The target is a globin family profile domain-containing protein from Rhodosorus marinus.

Target sequence: MEYLSRRASDLSGVEREEADKIDTAGLYEKLGPGTIREISEAFYAAVYSREGWFREIFSNVEKEHAINNQYTFFVEKFGGPRIYTATKGHTALIGRHGPYKISHAAAQEWLACMEEAIDTVPSVDQQSRTIMMNYFKHMAYYISCGMDLVNQNRLVGYGDRPGGYHQLGN

Starting binder sequence: MSLEEKKEIIKDLLSILEGMVDYLIENSEENIEELEKLRKKISYLQEELKDVEDEEEVEKLYDKVRKVQKKVLKEQNR

Folding the sequences together gives this model.
């Protein structure tokens, strides 16, 4: 079992197998592209309503471009057309987030915005909500743990832990 | 921490670096030859990891991986 997957399961409380149910749930066919776009629009509305450090992570992001990029990723992830270039699982997602310096606290706030967004979209039934949130919880902590691994001079748990880069996760 | 856990950590780190370099190759118009060189070095280190059998070998490999990591982060920040 991969190290990052175990860390993500520990932090999220969601096992990899539960998160992976999104790959076979057929959510694209069930929800449709319109509903998926509503989720991405609501997510960025939630992000843009925040104040402070989390909102500032997105200060250089054009809103409509970000919505479109996330929408195309969700369409493909939920079993729709392959408009987003799929890469090697969660590790490729970590590589794509390198410039954003995703912390543990950023993952928590991202999940809060996403859960808020999903809950505002009436066409998302409870089963679909559970499947999506399990995936997002596991993915968000997988990315934040991967960022930790990349940004440290020493591997976490690999000998003495030096004072670090941005470990406090604000 | 066990030898196997150290190997898993290094494996995941190499997978992340692979994804970073692949992304840079797809989205950069500069330094493609250097990026391809890094990509080949990552693949070589991934193969070397399979043959690591003791603590001395894993420490040597980790040092090589850290050197590549620094170069990848430098390219990302151009």
């Amino acid at each position: 079992m991969e190290y990052l997957s175990r860390r993500a399961s520990d932090l999220s409380g969601v096992e990899r197998e539960e998160a992976d149910k999104i790959d076979t749930a057929g959510l694209y066919e069930k929800l449709g592209p319109g509903t998926i776009r509503e989720i991405s629009e609501a997510f960025y509305a939630a992000v843009y309503s925040r104040e402070g450090w989390f909102r500032e992570i997105f200060s250089n992001v054009e809103k409509e471009h970000a919505i479109n990029n996330q929408y195309t990723f969700f369409v493909e992830k939920f079993g729709g057309p392959r408009i987003y270039t799929a890469t090697k699982g969660h590790t490729a997602l970590i590589g794509r987030h390198g410039p954003y310096k995703i912390s543990h606290a950023a993952a928590q706030e991202w999940l809060a915005c996403m859960e808020e967004a999903i809950d505002t979209v009436p066409s998302v039934d409870q089963q679909s909500r559970t499947i999506m949130m399990n995936y997002f919880k596991h993915m968000a902590y997988y990315i934040s743990c991967g960022m930790d691994l990349v940004n440290q001079n020493r591997l976490v748990g690999y000998g003495d832990r030096p004072g670090g880069y941005h470990q406090l996760g604000n | 921490m066990s030898l196997e856990e150290k190997k898993e950590i290094i494996k995941d780190l190499l997978s992340i670096l692979e994804g970073m370099v692949d992304y840079l190759i797809e989205n950069s118009e500069e330094n493609i030859e250097e990026l391809e060189k890094l990509r080949k070095k990552i693949s070589y280190l991934q193969e070397e990891l399979k043959d690591v059998e003791d603590e001395e070998e894993v420490e040597k490999l980790y040092d090589k991986v850290r050197k590549v990591q620094k170069k990848v982060l430098k390219e990302q920040n151009r």

All structures and effects on binding described here were predicted computationally, not measured.

## Trial 1: positions 6 and 62

The double mutation K6->Y + Y62->L ranked about level with the starting design, which remained the template, the best design so far. In the binder's first helix, K6 had rested against target Y158, whereas Y6 found no stable partner. In the third helix, L62 still touched target L155 but lacked the hydroxyl for tyrosine's hydrogen bonds to the backbone of target N153 and L155. Those bonds appeared dispensable.

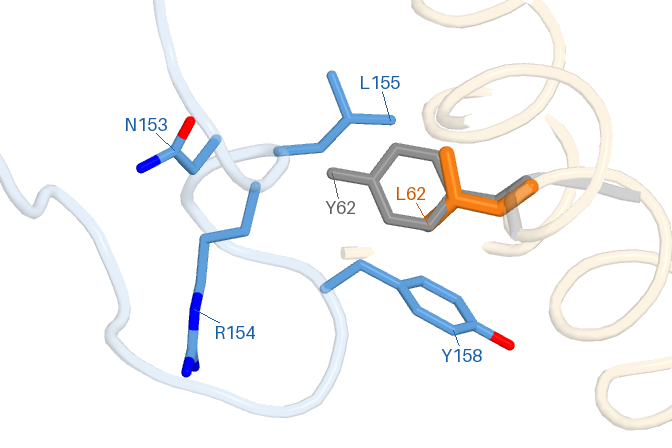
Y62->L near target N153, R154, L155 and Y158, with the old side chain in gray, the new one in orange and target residues in blue. Here and below, any dashes link polar atoms that lie close in one sampled model; the text counts only contacts that most of the models share.

## Trial 2: positions 8 and 13

With E8->Q + L13->V, both in the first helix, the design ranked lower. Neutral Q8 lay against target E2, giving up the glutamate's salt bridge to target R6. L13 had spanned target L149 and V150, but the shorter valine reached only L149. Either the missing charge pair or the reduced hydrophobic cover could have been responsible.

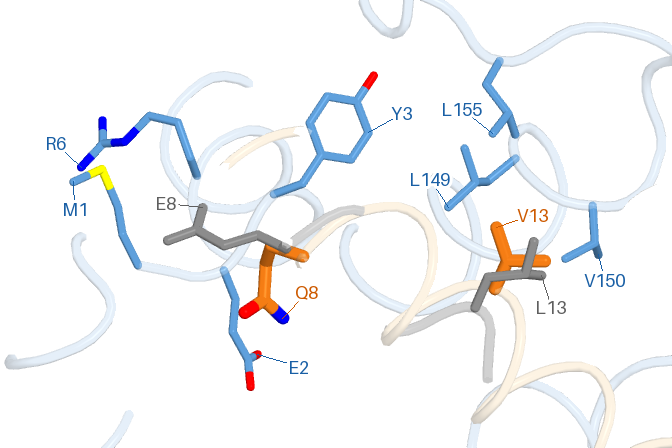
E8->Q and L13->V with target E2, R6, L149 and V150.

## Trial 3: positions 16 and 69

I16->V + Q69->R ranked higher and became the template. The smaller V16 kept contact with target I94 and V150 while letting go of L4 and G146. In the third helix, Q69 had hydrogen-bonded to the backbone of target V150. R69 kept that bond and added others to the backbone of target N151 and Q152 and to N153.

Arginine's long, donor-rich side chain suits the exposed carbonyls where a helix ends, as the target's does here. That was a plausible source of the gain, although neither mutation was tested alone.

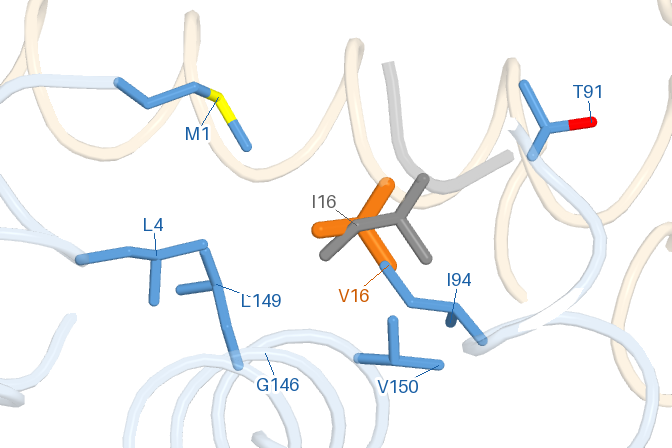
I16->V among target L4, I94, G146 and V150.

## Trial 4: positions 5 and 19

The ranking hardly moved for E5->M + G19->S, so the template stayed. In it, binder E5 hydrogen-bonded to the backbone of target Y158, while M5 only grazed target Y3 and R6. Farther along the first helix, G19 had no lasting contact, and serine added a hydrogen bond to the backbone of target G95. The two changes may have cancelled, or both may have been minor.

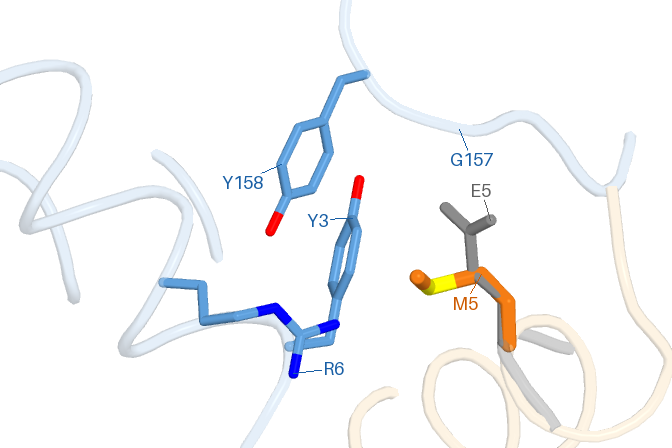
E5->M near target Y3, R6, G157 and Y158.

## Trial 5: positions 12 and 62

D12->P + Y62->F ranked far lower. Binder D12 had hydrogen-bonded to the backbone of target Y3 and L4, at the start of a helix, where free amide groups welcome a carboxylate. Proline touched target Y3, L4 and L149 but could not make these bonds, and it tends to distort helices. F62 lost the tyrosine's contacts with target R154 and L155, and the binder shifted on the target. Since leucine had been tolerated at 62, proline was the likelier cause.

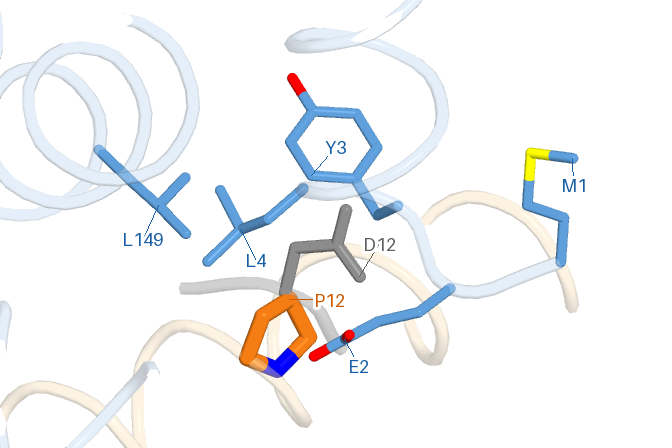
D12->P beside target M1, E2, Y3, L4 and L149.

## Trial 6: positions 12 and 73

Combining D12->N + L73->H gave a design that ranked much lower than the template. N12 kept the backbone hydrogen bonds to target Y3 and L4 and added one to E2. In the third helix, H73 lay against target V150, as leucine had. A few contacts elsewhere, including binder I9 with target L155, disappeared, but the contacts did not account for so large a drop. Possibly the start of the target helix favored a negative charge over a neutral amide.

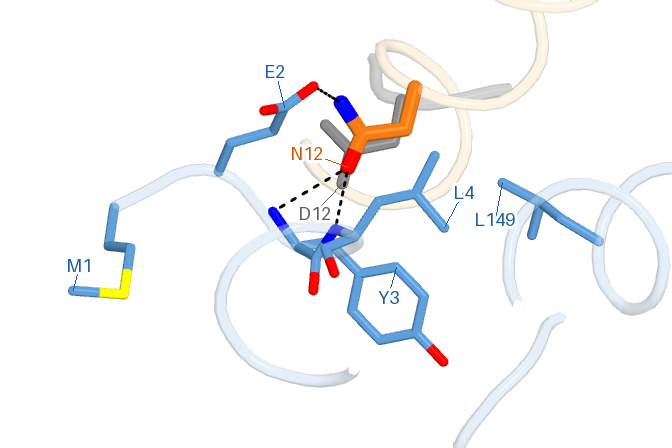
D12->N beside target M1, E2, Y3 and L4.

## Trial 7: positions 5 and 26

E5->D + E26->D left the ranking essentially unchanged. Both mutations kept the charge while shortening a side chain in the first helix. D5 no longer bonded to the backbone of target Y158, and D26 lost a faint contact with target K88. As in trial 4, the E5 bond seemed to matter little.

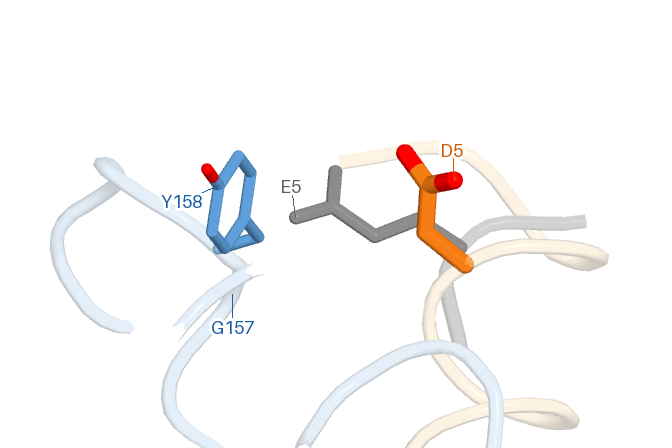
E5->D near target G157 and Y158.

## Trial 8: positions 13 and 66

The pair L13->Y + R66->N ranked lower. Y13 still covered target L149 and V150 and added a hydrogen bond to N153. In the third helix, N66 also bonded to target N153, whose backbone R66 had engaged. Meanwhile, binder E5 and Y62 lost their bonds to the backbone of target Y158 and R154. The contacts offered no clear explanation, but together with trial 2 the result hinted that leucine fitted position 13 better than a smaller or bulkier residue.

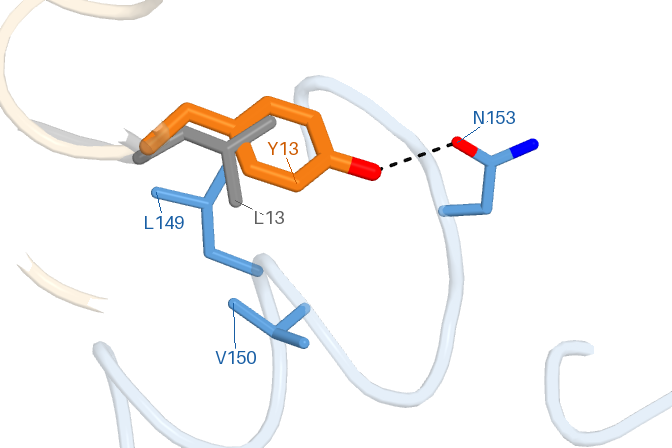
L13->Y with target L149, V150 and N153.

## Trial 9: positions 1 and 62

M1->A + Y62->V ranked on a par with the template. The binder's N-terminal methionine had touched target L155 and G157, and Y62 had lain against target R154 and L155. Neither smaller replacement held a contact, and binder K6 and I9 also parted from target L155. This target loop apparently contributed little to the predicted binding.

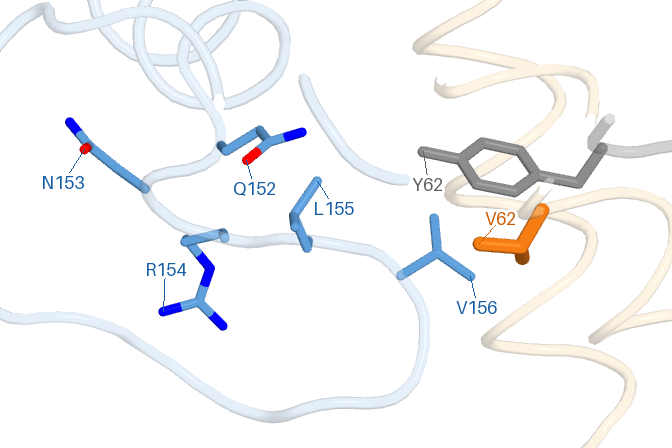
Y62->V facing the target loop from Q152 to V156.

## Trial 10: positions 6 and 66

There was no real change in rank with K6->L + R66->E. L6 leaned on target Y158, where lysine had contacted L155. E66 still hydrogen-bonded to target N153, though arginine's bond to its backbone was gone. That position 66 tolerated a charge reversal made L13->Y the stronger suspect in trial 8.

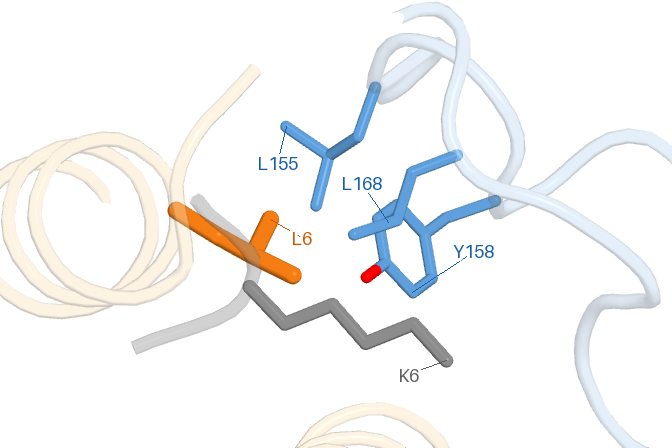
K6->L near target L155, Y158 and L168.

## Trial 11: positions 6 and 12

For K6->V + D12->R, the design ranked far lower. No reliable binding arrangement was predicted, so there were no new contacts to compare with those of K6 on target L155 and D12 on target M1, Y3 and L4. Position 6 had already accepted tyrosine and leucine, which pointed toward R12. A long, positive hydrogen-bond donor would be a poor match for the backbone amides that aspartate had engaged.

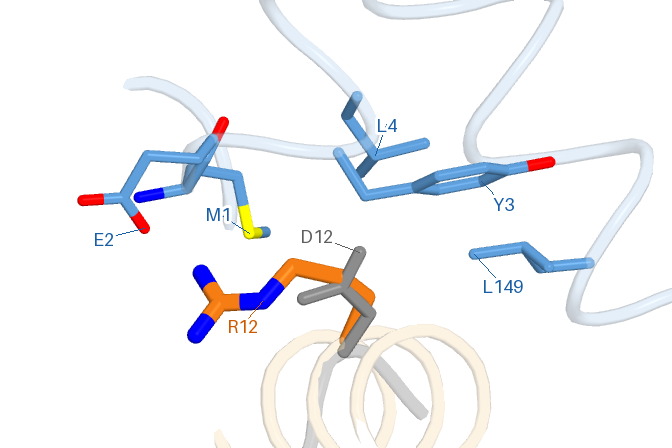
Position 12, mutated from D to R, with target M1, E2, Y3 and L4.

## Trial 12: positions 10 and 22

I10->V + D22->E, both in the first helix, ranked about the same as the template. V10 settled against target L155, which isoleucine had only brushed. D22 had lacked a regular partner, and the longer glutamate reached target K88, though without a salt bridge. These added contacts, accompanied by the loss of those from binder M1 and E5, brought no net benefit.

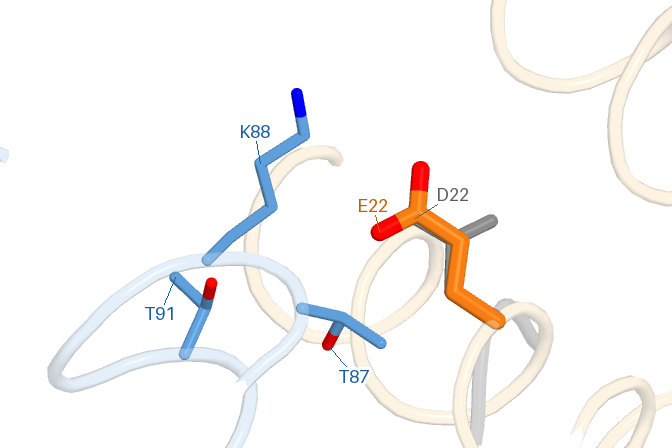
D22->E near target T87, K88 and T91.

## Trial 13: positions 62 and 73

Y62->I + L73->H ranked neither higher nor lower to any clear degree. I62 contacted target L155 and V156 in place of tyrosine's contacts with R154 and L155. H73 kept leucine's contact with target V150 and added a hydrogen bond to N151. Histidine's harmlessness here suggested that D12->N had driven the large drop in trial 6.

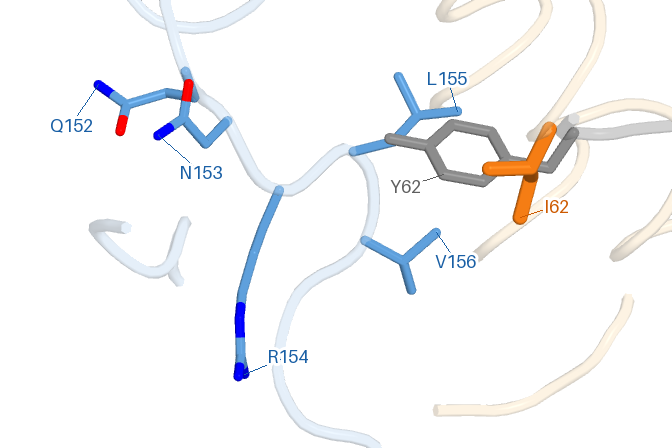
Y62->I beside target R154, L155 and V156.

## Trial 14: positions 8 and 10

The design carrying E8->R + I10->S ranked far lower. R8 touched target E2, as E8 had in the template, while S10 lost isoleucine's slight contact with target L155. The binder shifted, and its M1 and E5 lost their contacts. Arginine may have been repelled by target R6, the earlier salt-bridge partner of E8, or polar serine may have weakened the binder's own packing. The trial could not separate these possibilities.

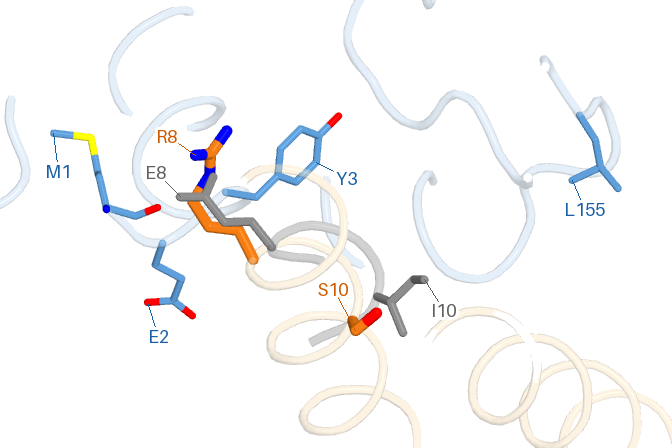
E8->R and I10->S with target M1, E2, Y3 and L155.

## Trial 15: positions 19 and 20

G19->E + M20->L ranked higher and replaced the template. Where glycine had offered no side chain, E19 lay against target A92 and hydrogen-bonded to the backbone of I94 and G95. L20 kept methionine's contact with target V150 but not with G95. Elsewhere, binder D12 gained a backbone bond to target E2, and binder L17 met target V150 as V16 left it.

Like D12, E19 placed a carboxylate at the start of a target helix, which neutral S19 had not supplied in trial 4. Replacing glycine may also have steadied the binder's helix, and a contribution from L20 could not be excluded.

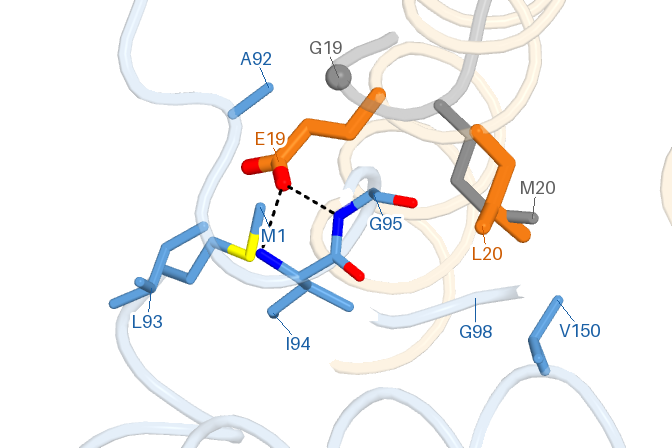
G19->E and M20->L with target A92, I94, G95 and V150.

## The resulting design

The best design came from trial 15 and carried I16->V + G19->E + M20->L + Q69->R. It ranked far higher than the starting design, and its interface was predicted with confidence.

Final binder sequence: MSLEEKKEIIKDLLSVLEELVDYLIENSEENIEELEKLRKKISYLQEELKDVEDEEEVEKLYDKVRKVRKKVLKEQNR

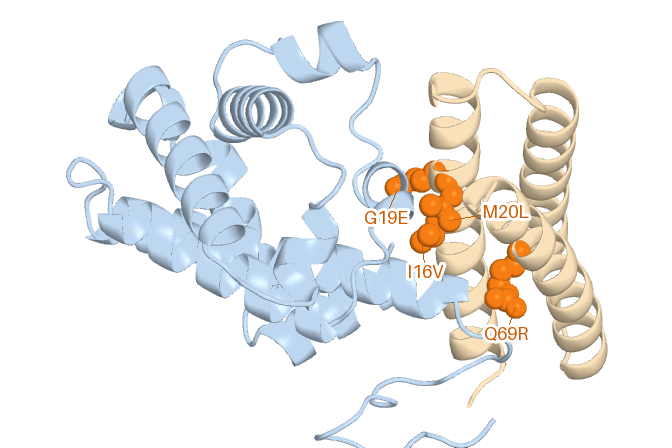
The whole final complex, with the target in pale blue, the binder in pale orange and the side chains that differ from the start as orange spheres.

## What this target wants from a binder

The predictions favored side chains that satisfy exposed backbone at the ends of target helices. The clearest case was binder D12, facing target E2, Y3 and L4: every design with proline, asparagine or arginine there ranked far lower. E19 offered similar chemistry to target I94 and G95, and R69 supplied donors to the backbone around target V150 and Q152. Each of these two arrived with a second mutation, so its individual value remained an inference.

Around these polar anchors, the favored surface was aliphatic: binder L13, L17, L20 and L73 against the patch formed by target L149 and V150, and V16 against target I94 and G146. The results argued for keeping leucine at 13, glutamate at 8 near target R6, and a hydrophobic residue at 10. They argued against replacing D12 or pairing arginine at 8 with serine at 10.

Binder positions 1, 5, 6, 62 and 66, facing the target loop from N153 to Y158, tolerated varied side chains, as did 22, 26 and 73 in the substitutions tried. Extra contacts at these positions did not by themselves improve predicted binding.